Mutating a nanobody against a RAMA domain protein

The target is a RAMA domain-containing protein from Chitinophagaceae.

Target sequence: MSLSANTLKKTSITLKMLIDVGLLHAGQEIFCENPSIKGVINLDGSITVNVDGKDCHFEYLSGAARHIEKRSLNGWLYWHTSIEGEKFCIGSFRDQYLLNEKKPL

Starting nanobody, numbered sequentially along its chain: QVQLVETGGGLVQAGGSLRLSCATSGFTIRFSTAGWYRQAPGKERELVASIYIGGNTKYADSVKGRFTISRDNAKNTISLEMNSLKPDDTAVYYCNIKSLREDEGDNWGQGTQVTVSS

Here is the predicted structure of the unmutated complex.
Amino acid sequence: MSLSANTLKKTSITLKMLIDVGLLHAGQEIFCENPSIKGVINLDGSITVNVDGKDCHFEYLSGAARHIEKRSLNGWLYWHTSIEGEKFCIGSFRDQYLLNEKKPL
Amino acid sequence: QVQLVETGGGLVQAGGSLRLSCATSGFTIRFSTAGWYRQAPGKERELVASIYIGGNTKYADSVKGRFTISRDNAKNTISLEMNSLKPDDTAVYYCNIKSLREDEGDNWGQGTQVTVSS
């Protein structure tokens, strides 16, 4: 579904949308720290994380985070990726999407 | 100091070509989505082309197949190659950089005039 830039909200933005515009890509490695867990973003926007040597599949970032932390939390802030040694939360990419899809003033 | 400087504008005959360049300093564009926008007199500023961090591009329908955006992260430059120019492309063209780094934000150049005569 395509929304106008004036009505676009953060909560309507999915990982699939970010992949479609090339902000992230299928196979994008993600991670959290304390505990140190790694995963990847799948082509359909779902998540695969490796927990204790086992691949676990989740529809959303927050579901994956909840599985690890055993409480509700914001998956967009919990998960990170690294580009050339610099760490960014996945939410930063969603913020760029929002900014770039807004109608300029 | 963060600065964005557009160059390459000018007067050109319809059917001609121009190459715009945006030189950035004070930060790296490596972590940024970049774009070219334009504004003609009496019209709203509009997206012409953007290039995301991963290299995927987006173009306005009116310029698809004629314009190409590119980036050179090592030189901190963004370019817009404009071919088959039409009088309707006449506008001030602005460079825009949107950084993943929270403190660098959203930055705009001062613009460069492109005038396409028939």

Every structure and outcome here is computed rather than measured, with each effect drawn from a comparison of predicted interfaces.

Problem: In the first trial, is the S32T/S50Y/S99N nanobody a weaker or stronger partner for the target than the starting design, our initial reference?

Solution: Much weaker, the prediction says. In the reference, binder S50 in CDR2 hydrogen-bonds to target N100, while binder S32 and S99 only graze target Q96. The variant has no reliable docking position. Tyrosine may be too large to replace the serine, but the three mutations share the blame.

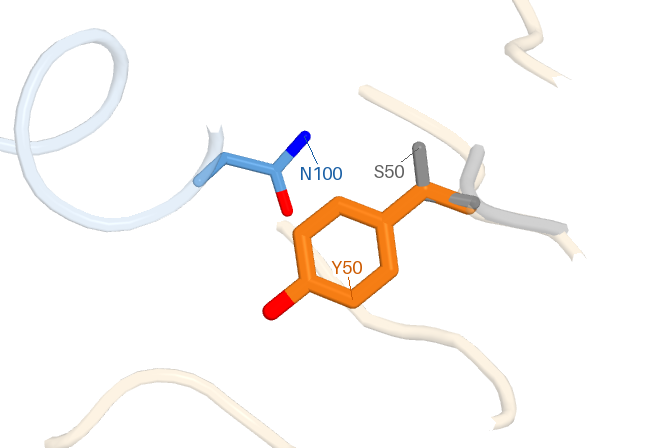
S50Y beside target N100, overlaid on the reference pose, with the old side chain gray, the new one orange and the target blue. Dashes in these pictures mark polar contacts in a single prediction; the text counts only contacts that most of the models share.

Problem: Does the binder attach to the target better after K58Y?

Solution: No, it is predicted to attach far less well. Binder K58 in CDR2 forms a salt bridge with target E101, and with tyrosine there the placement becomes uncertain. Losing the positive charge opposite a glutamate is a likely cause.

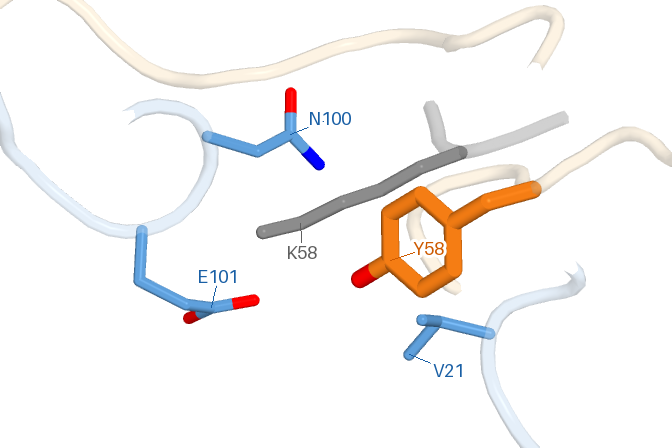
K58Y with target V21, N100 and E101.

Problem: Would one expect S32D/K98D/E102D to bind less well than the reference?

Solution: Yes, much weaker binding is expected. Binder K98 in CDR3 rests against target L99 and N100, and its backbone hydrogen-bonds to target Q96. Binder S32 is marginal, and E102 has no lasting contact. No dependable complex emerges for the variant, perhaps because new negative charges are costly on this largely uncharged patch.

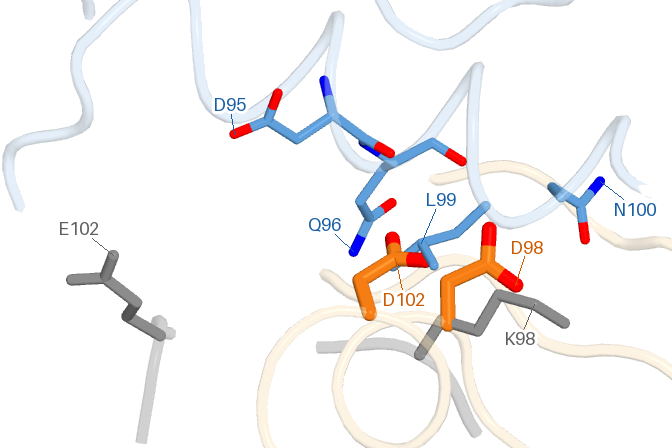
K98D and E102D overlaid on the reference pose, with target D95, Q96, L99 and N100.

Problem: Is binding preserved, improved or reduced following Y52G?

Solution: Sharply reduced, by prediction. Binder Y52 in CDR2 lies against target V21, L23 and N100 and hydrogen-bonds to target N100 and E101. Glycine offers neither ring nor hydroxyl, which plausibly explains why the variant cannot be docked with confidence.

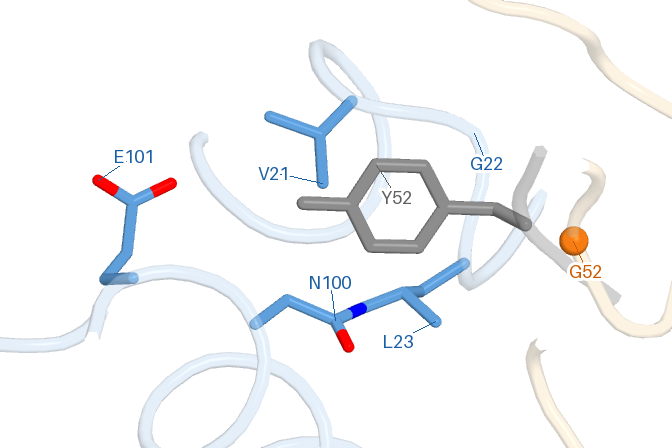
Y52G with target V21, G22, L23, N100 and E101.

Problem: Which way does affinity move with G54S?

Solution: The predicted affinity stays about where it is. Binder G54 in CDR2 makes a backbone-to-backbone hydrogen bond with target G22. Serine also bonds to that backbone and touches G22, but reaches no further residue. The starting design remains the reference.

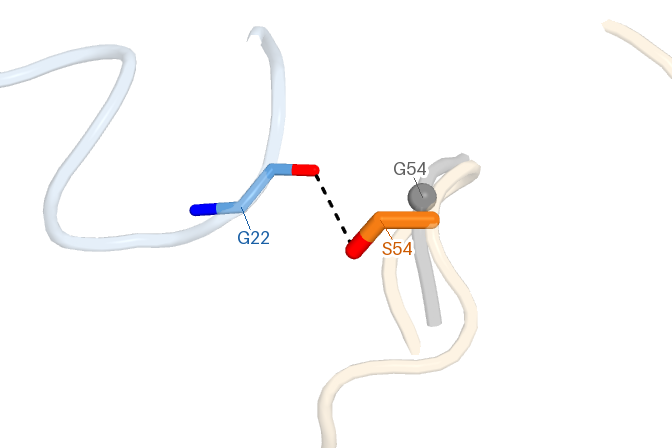
G54S next to target G22.

Problem: Is the S50A variant a weaker or stronger partner?

Solution: Weaker, it appears from the model. Alanine lacks the hydroxyl that lets binder S50 hydrogen-bond to target N100, and the pose becomes unreliable. Tyrosine also fared poorly here, albeit with other mutations, so a small polar side chain seems to suit the site.

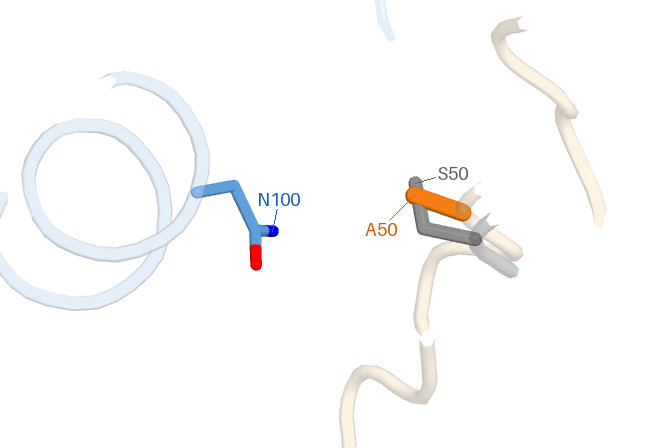
S50A next to target N100.

Problem: After F31E/S32A/L100F, does the binder attach better than before?

Solution: No, predicted attachment is far poorer. Binder F31 in CDR1 lies against target I83, E86 and F88, and binder L100 in CDR3 nestles among target F88, S92, F93 and Q96. The variant has no trustworthy pose. Glutamate could be repelled by target E86, and phenylalanine could crowd the leucine's space, but neither is separated from the other or from S32A.

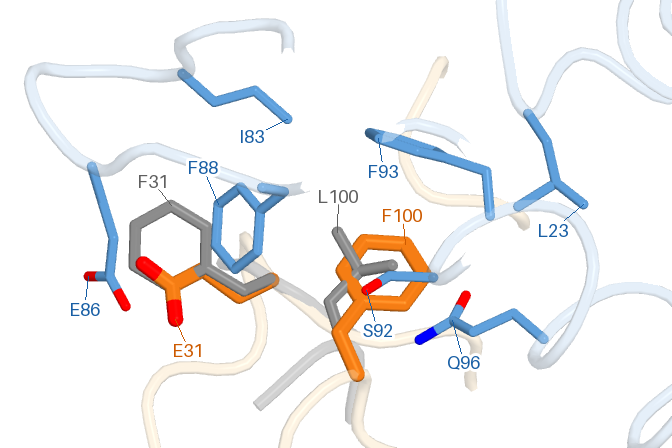
L100F and F31E overlaid on the reference pose, with target I83, E86, F88 and F93 among the neighbors.

Problem: Should we anticipate that I53T/G54E/N56L binds less well than the reference?

Solution: Yes, far weaker binding is anticipated. These CDR2 residues line one stretch of the target: I53 touches L23, G54 bonds to G22, and N56 touches V21 and G22. Changing all three leaves the docking unresolved. Reduced hydrophobic contact with target L23 is one possible cause among several.

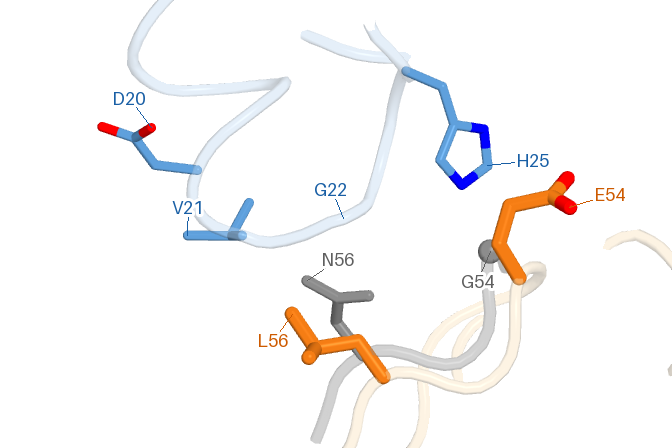
N56L and G54E with target D20, V21, G22 and H25.

Problem: Does D106E preserve, improve or reduce binding?

Solution: It improves predicted binding. Neither aspartate nor the longer glutamate holds a steady target contact from this CDR3 position. Elsewhere, binder T33 now leans on target Q96, but the contacts do not really explain the gain. D106E is carried forward into the new reference.

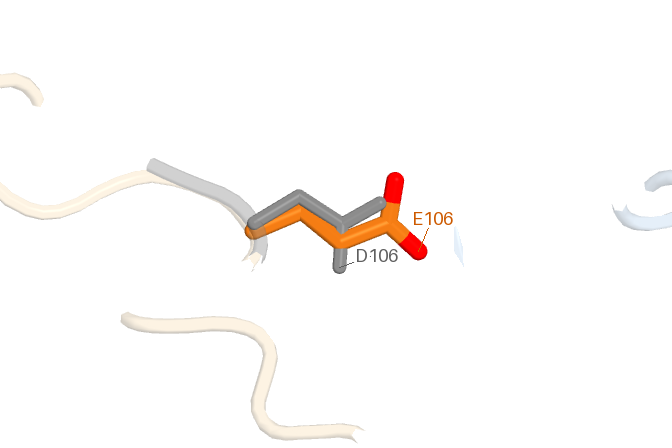
D106E, with no target residue close enough to be drawn.

Problem: In which direction does N96K move the affinity?

Solution: Downward, in the prediction. Binder N96 in CDR3 has no stable contact, whereas lysine reaches target L99, and binder T33 and Y37 gain hydrogen bonds. However, binder Y37 leaves target P104, binder E44 loses its salt bridge to target K103, and binder S50 loses its bond to target N100. The added positive charge may unsettle the target's lysine-bearing tail.

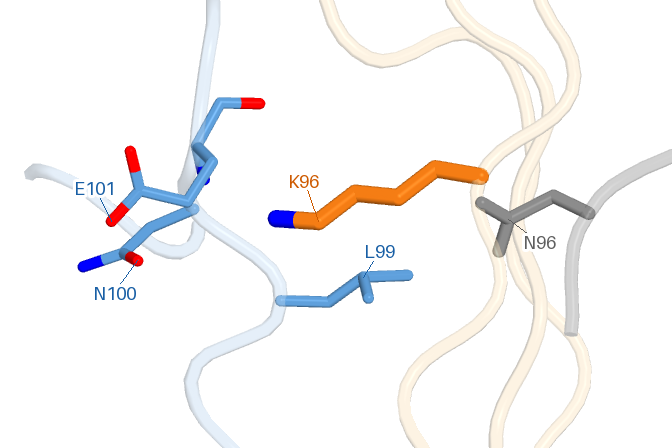
N96K with target L99, N100 and E101.

Problem: Does S32P/I53F/N56D make a weaker or stronger partner?

Solution: A much weaker one, as modelled. In the reference, binder S32 skims target Q96, binder I53 contacts target L23, and binder N56 touches target V21 and hydrogen-bonds to the backbone of D20. No convincing pose survives. Proline may distort CDR1, and aspartate cannot donate a hydrogen bond as asparagine does, though either explanation is conjecture.

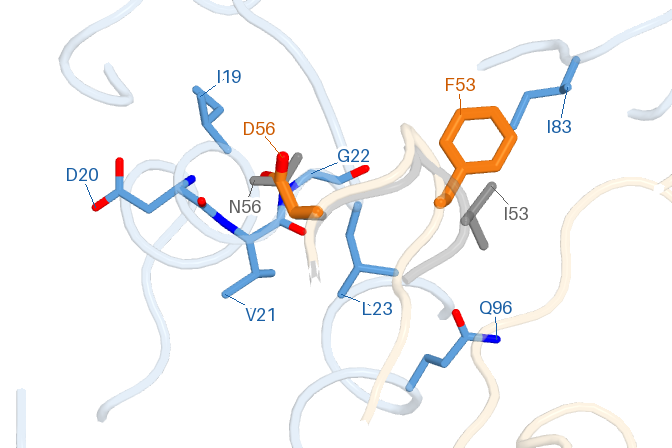
I53F and N56D overlaid on the reference pose, with target D20, V21 and L23 among the neighbors.

Problem: Does the binder hold the target better after F31Y/T33I/K98V?

Solution: Yes, it is predicted to hold better. Binder Y31 retains contact with target I83 and F88 and adds hydrogen bonds to the I83 backbone and, through its own backbone, to Q96. Binder I33 gives up threonine's hydrogen bond to target Q96 but extends its contacts to L23. Binder V98 loses lysine's hydrogen bond to target N100, while keeping the backbone bond to Q96 and lying against Q96, L99 and N100.

At the target's tail, binder Y37, N96 and W108 engage K103, while the E44 salt bridge and the Y37 and R45 contacts with target P104 disappear. A closer hydrophobic fit may underlie the gain, but no single mutation can claim it. All three join the reference.

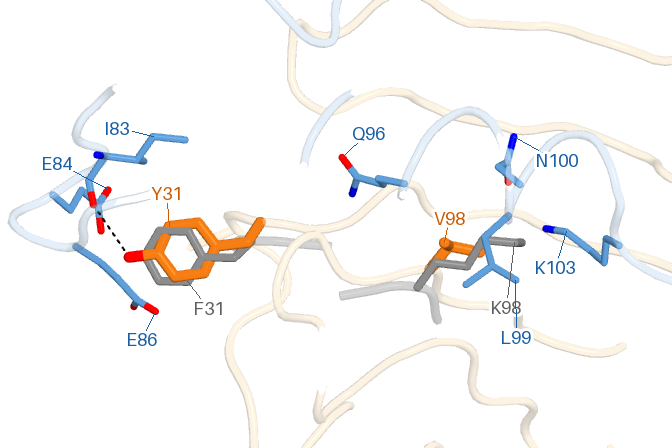
F31Y and K98V with target I83, Q96, L99 and N100 among the neighbors.

Problem: Would one expect G54L to bind less well than the reference?

Solution: No, much better binding is expected. Leucine keeps glycine's backbone bond to target G22 and spreads across target G22, L23, L24 and H25. Binder Y52 loses its hydrogen bond to target N100 but gains contact with G22, and binder Y37 and R45 pick up target L105. The leucine probably helps by covering loop surface that glycine and serine cannot reach. G54L enters the reference.

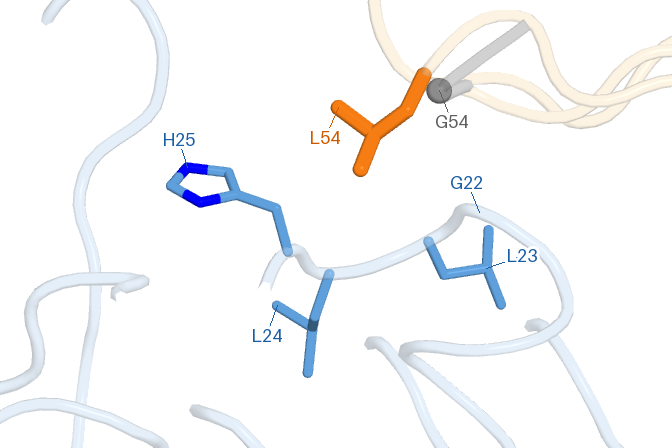
G54L with target G22, L23, L24 and H25.

Problem: Is binding preserved, improved or reduced by L54F?

Solution: Reduced, according to the model. Phenylalanine still touches target L23 and H25, but loses L24 and G22, including the backbone bond. Binder I53 also parts from target L23, and binder Y52 from G22. A new bond from binder N56 to the target V21 backbone evidently does not compensate. The rigid ring seems to fit this loop less well than leucine.

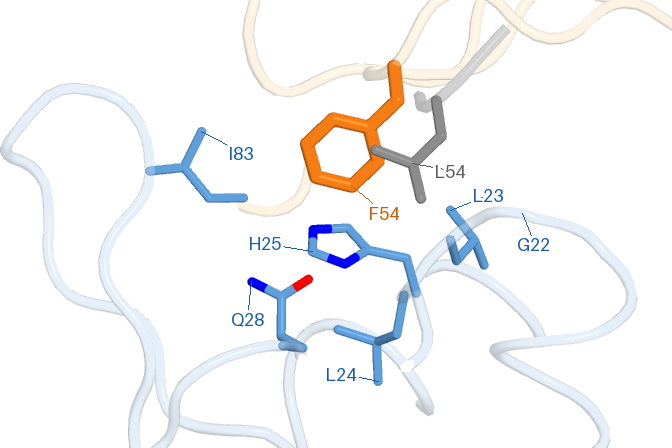
L54F with target G22, L23, L24 and H25 among the neighbors.

Problem: Where does the affinity go with V98F?

Solution: Steeply downward, in the computation. Phenylalanine retains the backbone bond to target Q96 and the contact with L99, but loses N100. Binder Y52 and K58 regain polar links to target N100 and E101, yet binder Y37 loses its bond to target K103, and both Y37 and R45 let go of L105. The bulky ring may displace the target's tail.

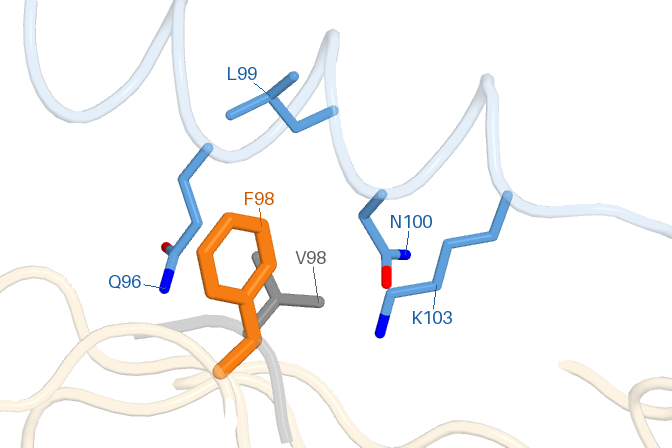
V98F with target Q96, L99, N100 and K103.

Problem: Is R30Y/L54V/L100I a weaker or stronger partner than the reference?

Solution: Far weaker, the model suggests. Binder R30 in CDR1 forms a salt bridge with target E84, which tyrosine only brushes. Binder V54 keeps target G22 but falls short of L23, L24 and H25, while binder I100 has the same neighbors as leucine. The pose shifts, and binder Y31 loses target F88 and its bond to I83. Lost charge pairing and reduced loop coverage may both contribute.

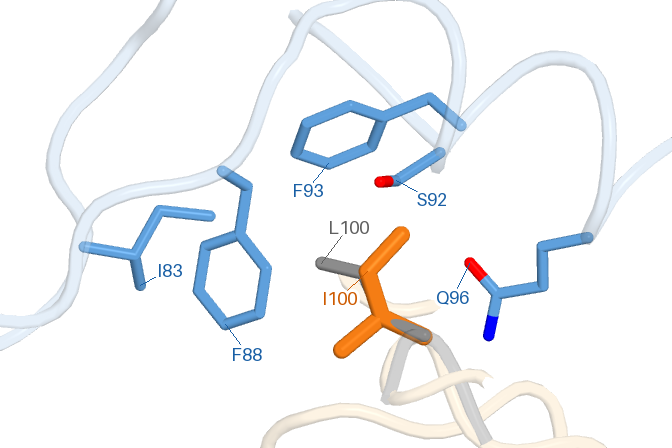
L100I with target I83, F88, S92, F93 and Q96.

Problem: Does L100H make the binder attach better?

Solution: No, it attaches much less well in the prediction. Histidine keeps leucine's contacts with target F88, S92, F93 and Q96, and even adds a hydrogen bond to S92. Meanwhile binder R101 loses target F88, and binder W108 loses target L105. Burying a polar ring beside two phenylalanines probably costs more than the hydrogen bond repays.

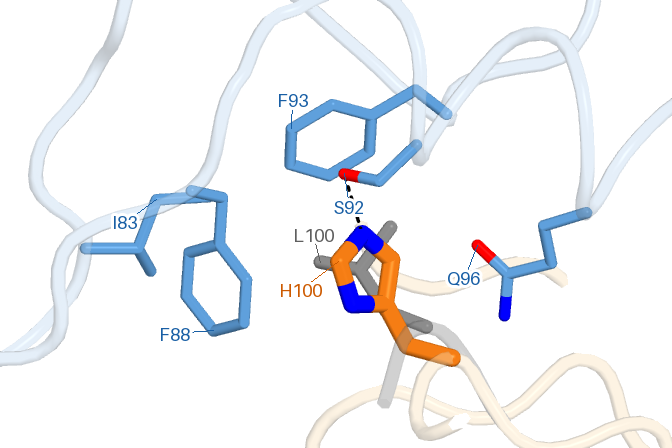
L100H with target I83, F88, S92, F93 and Q96.

Problem: Should Y31S/N96P/L100I be expected to bind less well than the reference?

Solution: Yes, considerably weaker binding is expected. Binder S31 retains only target F88 from tyrosine's broad set of contacts. Binder P96 touches target L99 instead of hydrogen-bonding to K103, and binder I100 leaves the aromatic pocket for target D95. The nanobody adopts a different pose, so these contacts may reflect the overall move more than any one mutation.

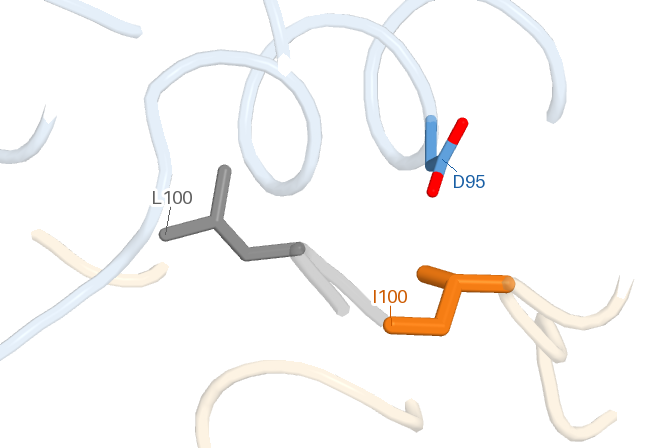
L100I near target D95, with the old binder overlaid on the new pose.

Problem: Is binding preserved, improved or reduced following Y31F/I33T/I53R?

Solution: Predicted binding is reduced. Binder F31 keeps tyrosine's neighbors but lacks its bond to the target I83 backbone, and binder T33 no longer reaches target L23. Binder R53 trades isoleucine's hydrophobic contact with L23 for a bond to its backbone and a contact with target F93. Binder Y52 and K58 regain polar links, while Y37 and R45 lose ties to the target's tail. Thinner hydrophobic cover on target L23 may matter, though it is not tested alone.

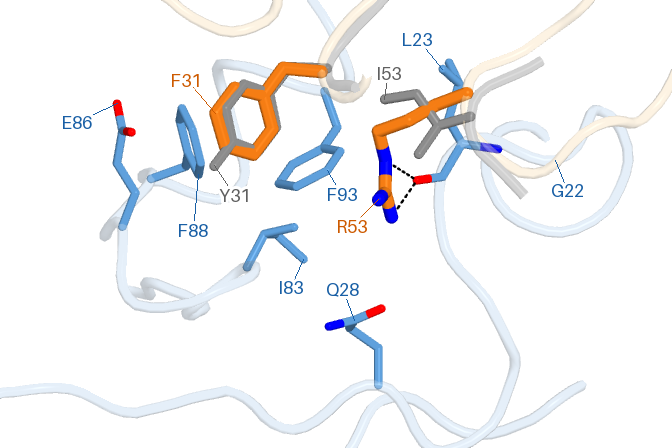
Y31F and I53R with target L23, I83, F88 and F93 among the neighbors.

The best design overall is the F31Y/T33I/G54L/K98V/D106E nanobody. It has a confidently modelled interface and is predicted to bind far better than the starting design.

Final sequence: QVQLVETGGGLVQAGGSLRLSCATSGFTIRYSIAGWYRQAPGKERELVASIYILGNTKYADSVKGRFTISRDNAKNTISLEMNSLKPDDTAVYYCNIVSLREDEGENWGQGTQVTVSS

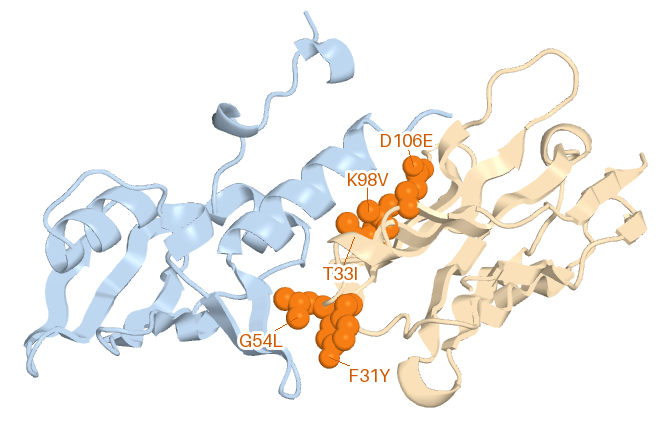
The whole final complex, with the target pale blue, the binder pale orange and side chains that differ from the start as orange spheres.

The predictions favor well-fitted hydrophobic side chains at the heart of this interface. Binder position 54 does best with leucine, which covers target G22 through H25 while keeping the backbone bond. Binder Y52, I53 and I33 gather around target L23, and binder L100 suits the pocket at target F88 and F93. Binder Y31 beside target I83 and the compact V98 beside target Q96, L99 and N100 complete the core, although their benefit appears only together with I33.

Around the edge, the predictions favor keeping binder R30 and R101 opposite target E84 and E86, and binder Y37, R45, N96 and W108 along the target's tail at K103 and L105. Glutamate is preferred to aspartate at binder position 106, where it touches target L99 and K103 in the final model. Binder S50 and K58 look worth keeping because replacing them hurt early on, although neither holds a steady contact in that model.

The predictions disfavor phenylalanine at binder positions 54 and 98, histidine at 100, lysine at 96 and the loss of the side chain at 52. An extra hydrogen bond seems a poor trade here if it costs hydrophobic fit.